Reshaping a minibinder against a Flavobacteriaceae DUF1573 protein

A methionine sits on a strand in the middle of this site, a greasy side chain with positively charged lysines and arginines around it. The target is a DUF1573 domain-containing protein from a Flavobacteriaceae bacterium, and the sequence may represent just one domain. The binder is a helical miniprotein of 74 residues. All structures and binding effects here come from computation, and none has been measured.

Target sequence: MKNVVCLLMLFTGSLLIAQEKNTDISGVFEFETETIDYGKILQNEDGYREFKFKNIGNAPITISNIKSSCGCSVAEKPSKPIMPGENGSIRVKYDTYRLGGFSKTFMIRSDAQDNLKKVRIKGNVVSSAIAQN

Starting binder: YHYRPRIPLSRRQRRLFRRFQRKFVRRGGSRRLFRRAMRRLERLVESGEYDDPILEFLVDDDDFFNDFVDDVAQ

Folding the sequences together gives this model.
Amino acid sequence: MKNVVCLLMLFTGSLLIAQEKNTDISGVFEFETETIDYGKILQNEDGYREFKFKNIGNAPITISNIKSSCGCSVAEKPSKPIMPGENGSIRVKYDTYRLGGFSKTFMIRSDAQDNLKKVRIKGNVVSSAIAQN
Amino acid sequence: YHYRPRIPLSRRQRRLFRRFQRKFVRRGGSRRLFRRAMRRLERLVESGEYDDPILEFLVDDDDFFNDFVDDVAQ
Repeated sequence: MKNVVCLLMLFTGSLLIAQEKNTDISGVFEFETETIDYGKILQNEDGYREFKFKNIGNAPITISNIKSSCGCSVAEKPSKPIMPGENGSIRVKYDTYRLGGFSKTFMIRSDAQDNLKKVRIKGNVVSSAIAQN
Repeated sequence: YHYRPRIPLSRRQRRLFRRFQRKFVRRGGSRRLFRRAMRRLERLVESGEYDDPILEFLVDDDDFFNDFVDDVAQ
């Protein structure tokens, strides 16, 4: 009887210690995908795409800015902090008037654990004039 | 490749620009592409669009760097 109780106490104590390993105060991004492939799209097709994420951390995430590798891509960021357990999204726009294959990198600056989070878009814009033939 | 800044740069910014130049040399490209890339980088730094952490990320991250140079090349 006594030995069984001691084993249960030790086992329970170990589990509690392991469960407290994530006591750091930070927001944590969990993105559905970190790369959006537009695929092959026609010129002037809808260029908006959305990076969906959840804050799986224990503190709010505030996104301070989002920078792209070029001036041709536009990003919209949430205006309010994303609370723990809350979903959020970042809306990007590619100028689909620009023909050809593309690859762009966005840097998401925040107070989350990964302060400089990278997401990417890619695709290939083909001429609408070819589609008209 | 020879680059002389047209704007005042901090000591950190000068180091980051030199690192950009070295990375560009390893990538390869024309002198014209280099000059265009450096001029665009200067404008982004001067306007405040690229602060020091963003400039450092550009230099450190291969995807961001290559996308930046490719966009200059059009």

Every mutation is in the binder. Each candidate is made from the best design so far, called the reference, and compared with it.

1. Asp71, in the binder's fourth helix, rests against target Cys70 and forms salt bridges with target Arg98 and Lys104. Would Asp71→Gln hurt how the binder sticks? Yes, it is predicted to hurt, and the starting design remains the reference. Glutamine keeps the Cys70 contact and hydrogen-bonds to Lys104, but being neutral, it cannot form the salt bridges. That hydrogen bond apparently does not repay the cost of the swap.

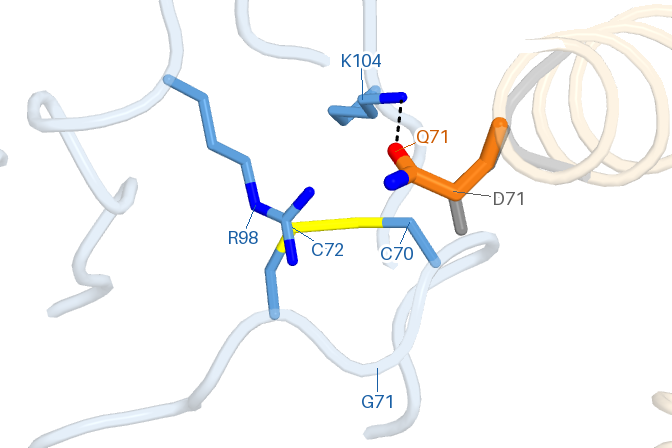
Asp71→Gln near target Cys70, Arg98 and Lys104, with the old side chain gray, the new one orange and target residues blue. In every panel, a dashed line is a polar contact in that particular model; the text counts only contacts that most of the models share.

2. Pro53, in the binder's third helix, lies against target Arg109. Can we make Pro53→Ile without worrying about losing binding? Yes, predicted binding improves, and this candidate becomes the reference. Isoleucine keeps the Arg109 contact and also reaches target Leu116. Its branched hydrocarbon probably covers a nonpolar patch, formed by the leucine and the arginine's stem, that proline only partly reaches.

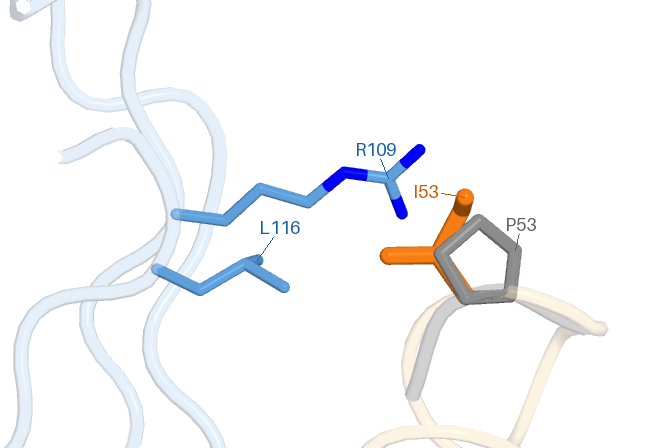
Pro53→Ile beside target Arg109 and Leu116.

3. Asp63, in the binder's fourth helix, forms salt bridges with target Lys118 and Arg120 and leans on the latter. Does Asp63→Gly improve affinity? No, predicted affinity drops sharply, so the aspartate stays. Glycine only grazes target Thr105. Binder Asp67 gains a hydrogen bond to target Ser69 but loses its own salt bridge to Arg120. Removing an acid from this basic patch is the likely cost, and glycine may also loosen the helix.

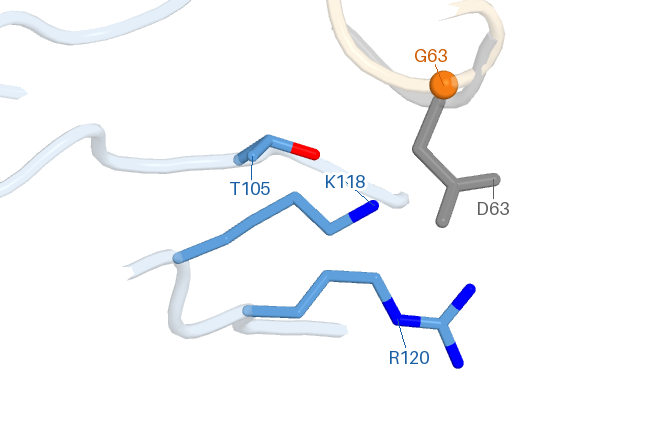
Asp63→Gly with target Thr105, Lys118 and Arg120.

4. Binder Ile53 touches target Arg109 and Leu116, the loop residue Asp61 pairs with target Lys118, and Asp63 pairs with Lys118 and Arg120. Do Ile53→Val, Asp61→Trp and Asp63→Asn together hurt or help? They are predicted to hurt badly, and none is kept. No reliable bound arrangement emerges, so new contacts cannot be read. Stripping the acids from around Lys118 is a plausible cause, but the mutations cannot be judged separately here.

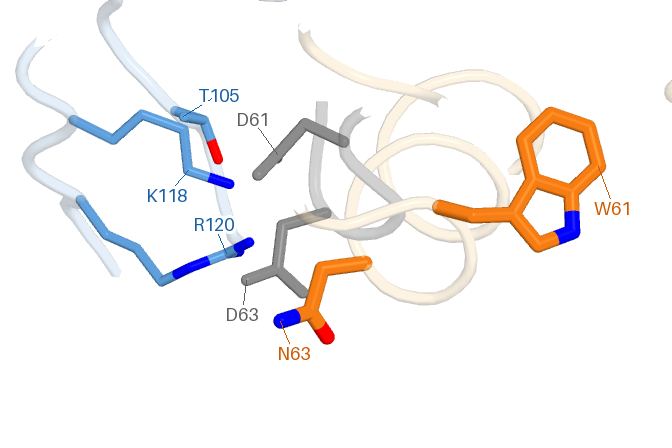
Asp63→Asn and Asp61→Trp near target Thr105, Lys118 and Arg120.

5. The binder's loop residue Asp51 pairs with target Arg109. In its fourth helix, Phe64 lies on target Ser68, Ser69 and Thr105, while Asp71 meets target Cys70 and Arg98. Is binding lower or higher after Asp51→Trp, Phe64→Tyr and Asp71→Glu? It is predicted to be much lower, and the reference stands. The binder's placement becomes uncertain. A lost charge, an added ring hydroxyl or a longer acid could each contribute.

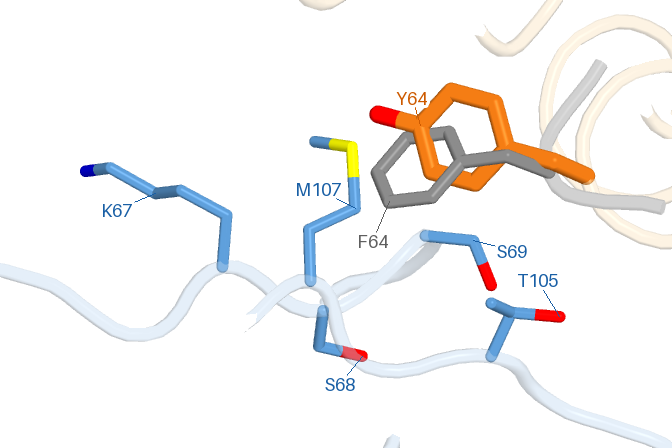
Phe64→Tyr among target Lys67, Ser68, Ser69, Thr105 and Met107.

6. In the binder's third helix, Ile54 touches target Lys67, and Phe57 covers target Met107, the central methionine, along with Leu116 and Lys118. Binder Asn66, in the fourth helix, has no lasting partner. In deciding what to keep, should we expect Ile54→Thr, Phe57→Tyr and Asn66→Asp to bind worse than the reference? No, the candidate should bind better, and all three mutations carry forward. Thr54 still touches Lys67, Tyr57 keeps Met107 and Leu116 but leaves Lys118, and Asp66 makes no regular contact. These contacts do not explain the gain. Extra negative charge may suit the basic site, though no single mutation can take the credit.

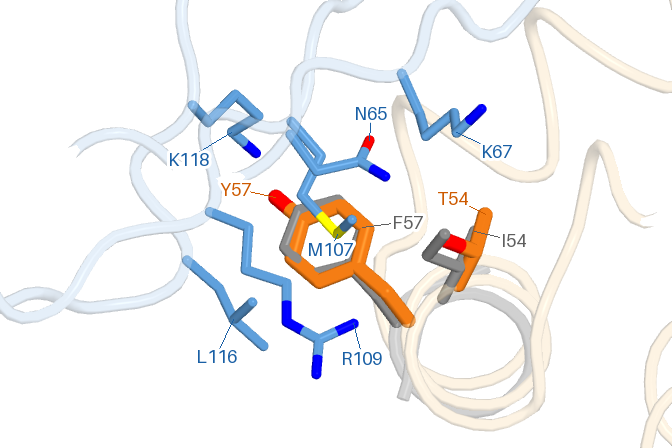
Phe57→Tyr and Ile54→Thr near target Lys67, Met107, Leu116 and Lys118.

7. Binder Tyr50, in a loop, hydrogen-bonds to the backbone of target Ser68, and its neighbor Asp51 pairs with target Arg109. Binder Asp67, in the fourth helix, touches target Lys104, hydrogen-bonds to the side chain and backbone of Thr105, and pairs with Arg120. Would Tyr50→Ile, Asp51→Lys and Asp67→Glu hurt? Yes, severely by prediction, so they are dropped. The complex has no dependable model. The set removes a hydrogen-bonding hydroxyl, puts a positive charge opposite an arginine and lengthens a well-connected acid, any of which might matter.

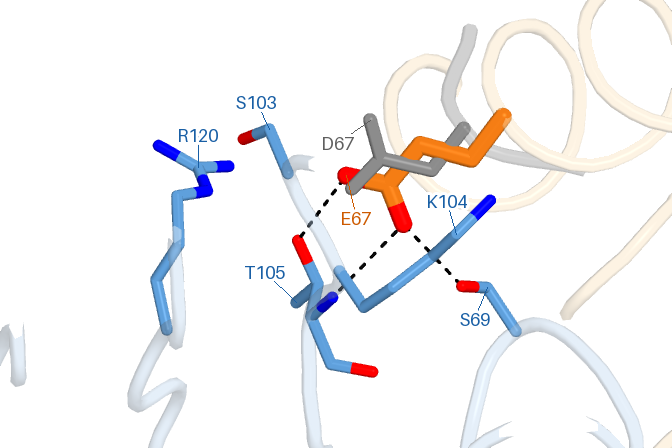
Asp67→Glu near target Ser103, Lys104, Thr105 and Arg120.

8. Binder Ile53 rests on target Arg109 and Leu116. Can we make Ile53→Asp without fear of losing binding? No, binding is expected to fall steeply, and isoleucine stays. The aspartate just brushes Arg109 and leaves Leu116. New contacts elsewhere, including binder Tyr50 on target Lys67 and binder Phe64 on target Met107, do not compensate. Despite the nearby arginine, this position seems to need a nonpolar fit more than an opposite charge.

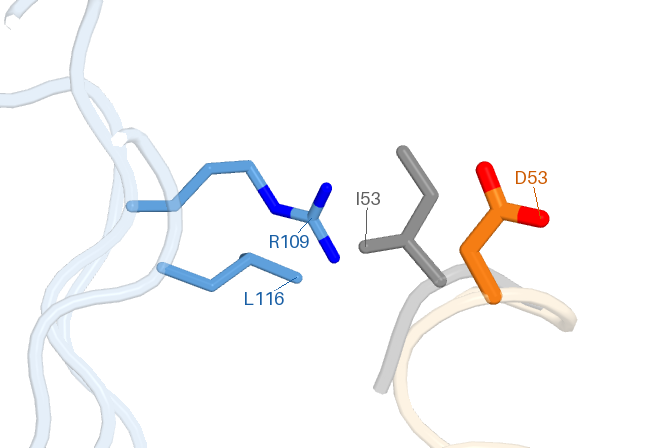
Ile53→Asp beside target Arg109 and Leu116.

9. Ile53→Ala trims the same binder side chain, which spans target Arg109 and Leu116, to a methyl group. Does that improve affinity? No, computed affinity is far lower, and the reference is unchanged. The binder finds no well-defined position on the target. Alanine is nonpolar and suits a helix, so the likely trouble is that it is too short to cover the patch.

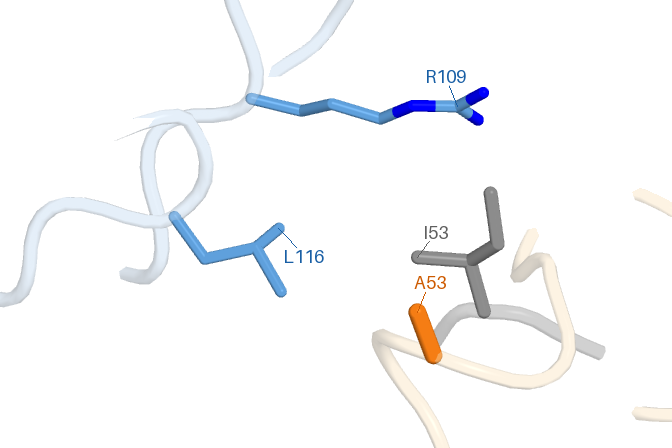
Ile53→Ala beside target Arg109 and Leu116.

10. The ring of binder Phe64 lies across target Ser68, Ser69 and Thr105. Does Phe64→Lys hurt or help? It is predicted to hurt greatly, and phenylalanine is retained. The modelled complex is too uncertain to supply contacts. Lysine probably suffers both from lacking a flat face to lay over these small residues and from bringing positive charge to a basic surface.

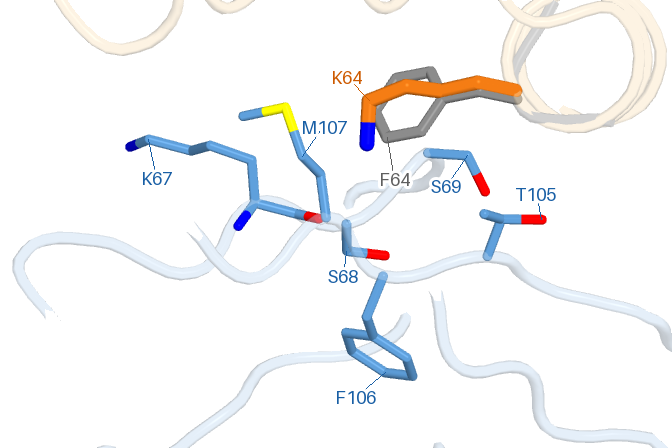
Phe64→Lys, laid onto the earlier design's pose, with target Lys67, Ser68, Ser69, Thr105 and Met107.

11. In the current reference, binder Asp63 pairs with target Lys118 and leans on Arg120. Is binding lower or higher after Asp63→Asn alone? Far lower, the prediction says, so Asp63 remains. No trustworthy binding mode appears. Asparagine has nearly the same size and shape as aspartate but no charge. Taken with the glycine result, this points to the negative charge as what the position supplies.

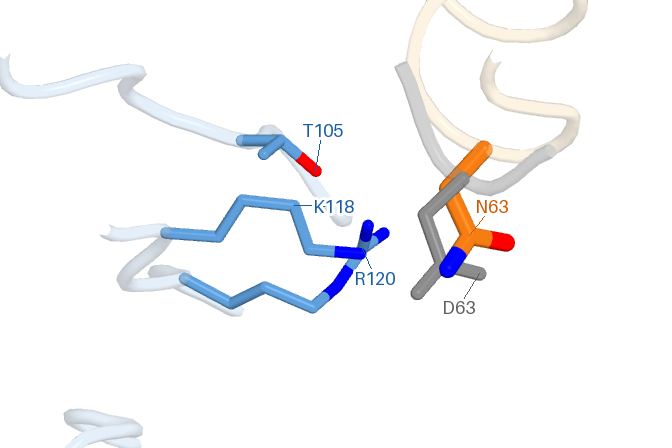
Asp63→Asn with target Thr105, Lys118 and Arg120.

12. Binder Ile53 touches target Arg109 and Leu116, Thr54 touches target Lys67, and binder Asp70, in the fourth helix, has no consistent partner. Should a candidate with Ile53→Asp, Thr54→Ile and Asp70→Glu bind worse than the reference? Yes, it is expected to bind much worse and is set aside. Asp53 now forms a salt bridge with Arg109, Ile54 stays on Lys67, and Glu70 skims target Gly101, Ser103 and Lys104. Both binder positions 53 and 57 lose touch with Leu116. Since Asp53 also fares poorly alone, it is the likeliest cause, even with its salt bridge formed.

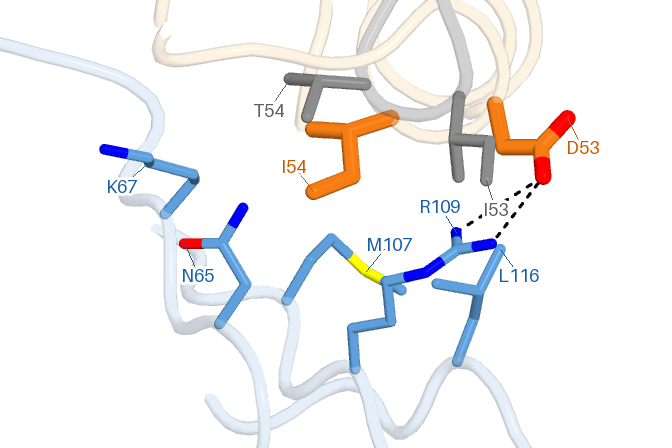
Thr54→Ile and Ile53→Asp near target Lys67, Met107, Arg109 and Leu116.

13. Binder Asp61, in the loop between the third and fourth helices, lies against target Lys118 and forms a salt bridge with it. Would Asp61→Thr hurt binding? Yes, a large loss is predicted, and the mutation is discarded. The binder no longer docks in a convincing way. Threonine cannot balance the lysine's charge, and its branched shape may also disturb the loop. Neighboring Asp63 does not seem to suffice by itself.

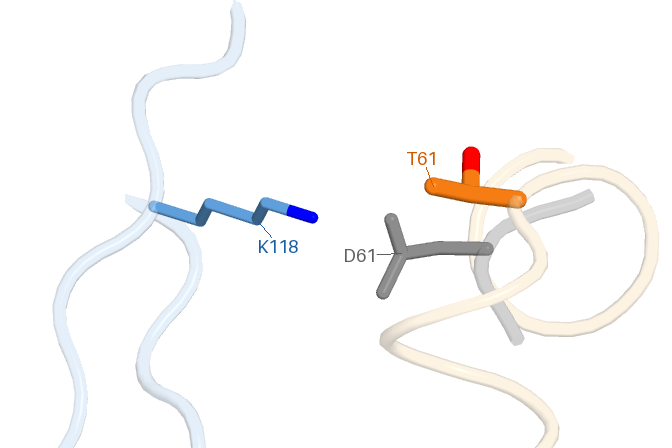
Asp61→Thr beside target Lys118.

14. Ile53→Tyr puts an aromatic ring where the binder's isoleucine meets target Arg109 and Leu116. Can we make it without worrying about binding? No, predicted binding drops a long way, and Ile53 is kept. Tyrosine touches both of the same partners. Elsewhere, binder Phe64 gains target Phe106 and Met107, binder Tyr50 gains target Lys67, and binder Asp63 stops leaning on target Arg120. The contacts alone do not account for so large a loss, though the bulkier ring may shift how the binder sits.

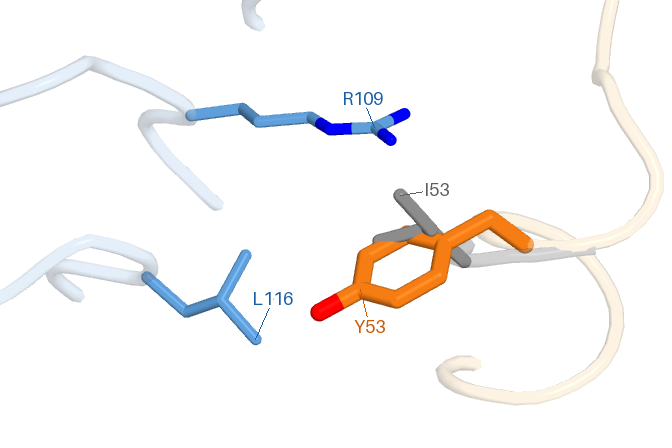
Ile53→Tyr beside target Arg109 and Leu116.

15. Along the binder's third helix, Ile53 meets target Arg109 and Leu116, Thr54 meets target Lys67, and Tyr57 meets target Met107 and Leu116. Do Ile53→Trp, Thr54→Trp and Tyr57→Leu improve affinity? No, modelled affinity drops, and the reference holds. Trp53 lies on target Asn65, Lys67 and Arg109, Trp54 touches Lys67 and hydrogen-bonds to the backbone of target Ser68, and Leu57 touches Lys67 and Met107. None reaches Leu116. Binder Asp51 gains a salt bridge to Lys67, but binder Glu49 and Tyr50 lose their bonds to Lys67 and Ser68. The large rings may displace that loop, trading away established contacts for new ones.

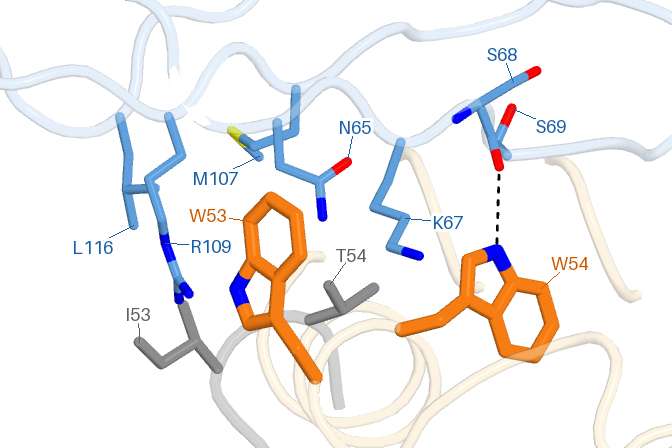
Ile53→Trp and Thr54→Trp near target Asn65, Lys67, Ser68, Arg109 and Leu116.

16. Binder Glu49 holds target Lys67 through a salt bridge and a backbone hydrogen bond, while Asp51 pairs with target Arg109 and Asp61 with target Lys118. Do Glu49→Gln, Asp51→Gln and Asp61→Tyr hurt or help? They are computed to hurt a great deal, so all three loop acids stay. Gln49 has no stable partner, Gln51 hardly reaches Lys67, and Tyr61 turns to target Met107 and Leu116. Binder Ile53 also leaves Arg109. Added nonpolar contact apparently cannot replace the charge pairs, although each mutation's share is unknown.

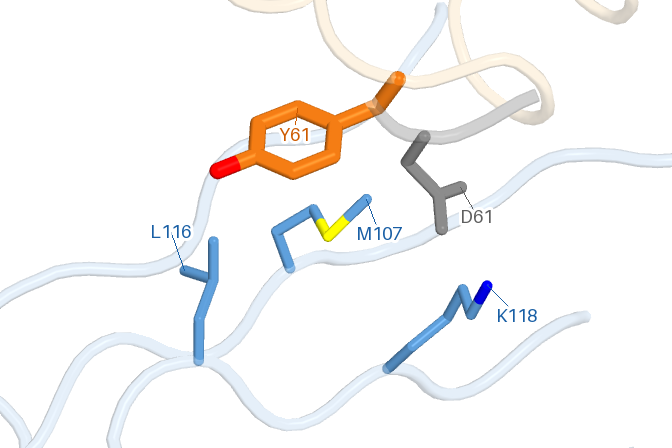
Asp61→Tyr near target Met107, Leu116 and Lys118.

17. Binder Tyr50 hydrogen-bonds to the backbone of target Ser68, Phe68 in the binder's fourth helix grazes target Ser69, and the binder's terminal Gln74 hydrogen-bonds to target Arg98. Is binding lower or higher after Tyr50→Ser, Phe68→Met and Gln74→Arg? It comes out much lower in the prediction, and nothing carries forward. The bound structure is left in doubt. Serine may be too short to reach the target backbone, arginine may repel Arg98, and methionine may alter the binder's own packing, but these effects are not separated.

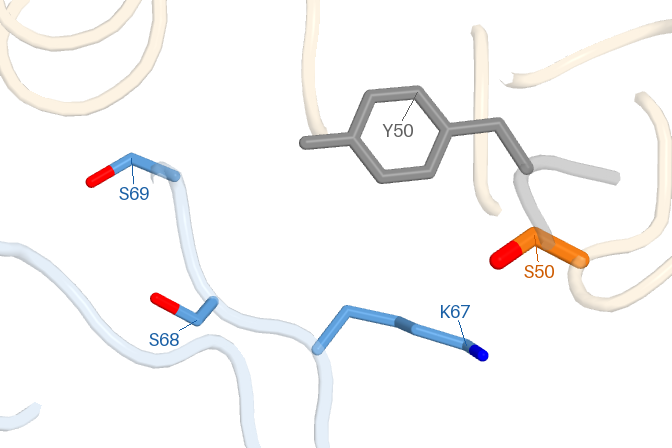
Tyr50→Ser, laid onto the earlier design's pose, with target Lys67, Ser68 and Ser69.

18. Binder Asp71 rests on target Cys70 and pairs with target Arg98. Should the Asp71→Ser candidate bind worse than the reference? No, it is predicted to bind better and becomes the new reference. Serine keeps the Cys70 contact without the salt bridge, and binder Asp67 gains contact with target Ser103. Glutamine also removes the charge yet fares worse, albeit in an earlier design, so neutrality alone is an unlikely explanation. A smaller side chain may let the helix settle more snugly by the Cys70 loop.

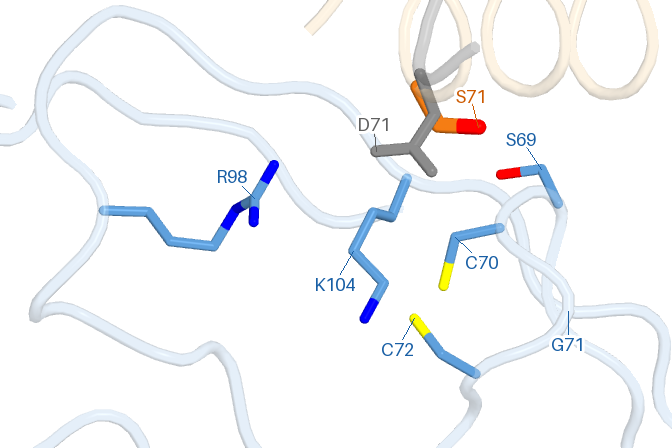
Asp71→Ser near target Cys70, Gly71, Arg98 and Lys104.

19. Binder Tyr50 now hydrogen-bonds to the backbone of target Ser68 and Gly71 and lies against that glycine. Would Tyr50→His hurt how the binder sticks? Yes, it is predicted to hurt heavily, and tyrosine stays. Histidine rests on target Lys67 instead, without those hydrogen bonds. Binder Glu49 loses its salt bridge to Lys67, and binder Asp67 trades its packing on target Ser103 for contact with Ser69. The shorter ring probably cannot reach the backbone groups that tyrosine's hydroxyl can.

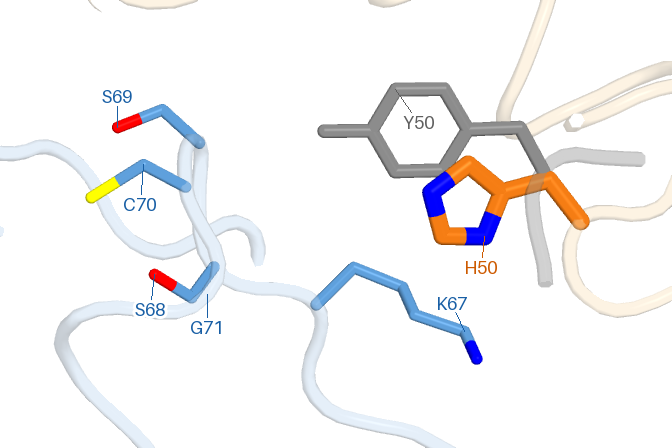
Tyr50→His with target Lys67, Ser68, Ser69, Cys70 and Gly71.

The best design overall is candidate 18, which carries Pro53→Ile, Ile54→Thr, Phe57→Tyr, Asn66→Asp and Asp71→Ser. It is predicted to bind far better than the starting design, with a confidently modelled interface.

Final binder: YHYRPRIPLSRRQRRLFRRFQRKFVRRGGSRRLFRRAMRRLERLVESGEYDDITLEYLVDDDDFFDDFVDSVAQ

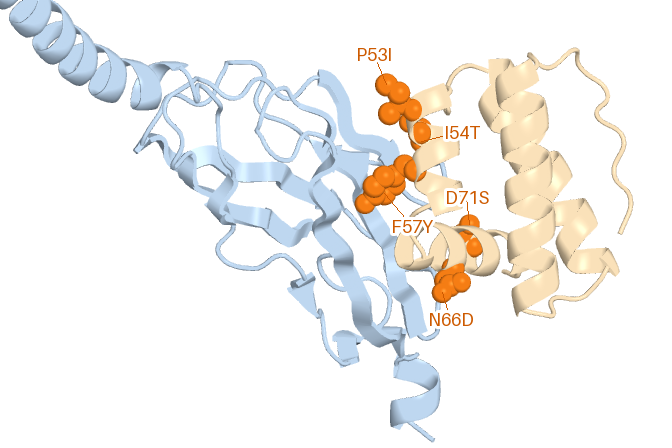
The whole final complex, with the target pale blue, the binder pale orange and side chains that differ from the start shown as orange spheres.

For this target, the predictions favor a well-fitted nonpolar center ringed by acids. In the center, binder position 53 does best with isoleucine over target Arg109 and Leu116, while alanine, aspartate and tyrosine all fare much worse. Binder Phe64 lays its ring across target Lys67, Ser68, Ser69 and Thr105. Binder Thr54 and Tyr57 cover target Met107, although they are favored only as part of a group with Asp66.

Around that center, the clearest case for acids is at binder Asp61 and Asp63, facing target Lys118 and Arg120. Binder Glu49, Asp51 and Asp67 pair with target Lys67, Arg109 and Arg120 respectively and look worth keeping, though they are only tested in combinations. At the edge, the predictions favor tyrosine at binder position 50, reaching the backbone of target Ser68 and Gly71, and a small serine at binder position 71, against target Cys70. They disfavor neutralizing the acids by Lys118, putting lysine at binder position 64, shortening Tyr50, and giving up the fit against Leu116 for a salt bridge or extra bulk.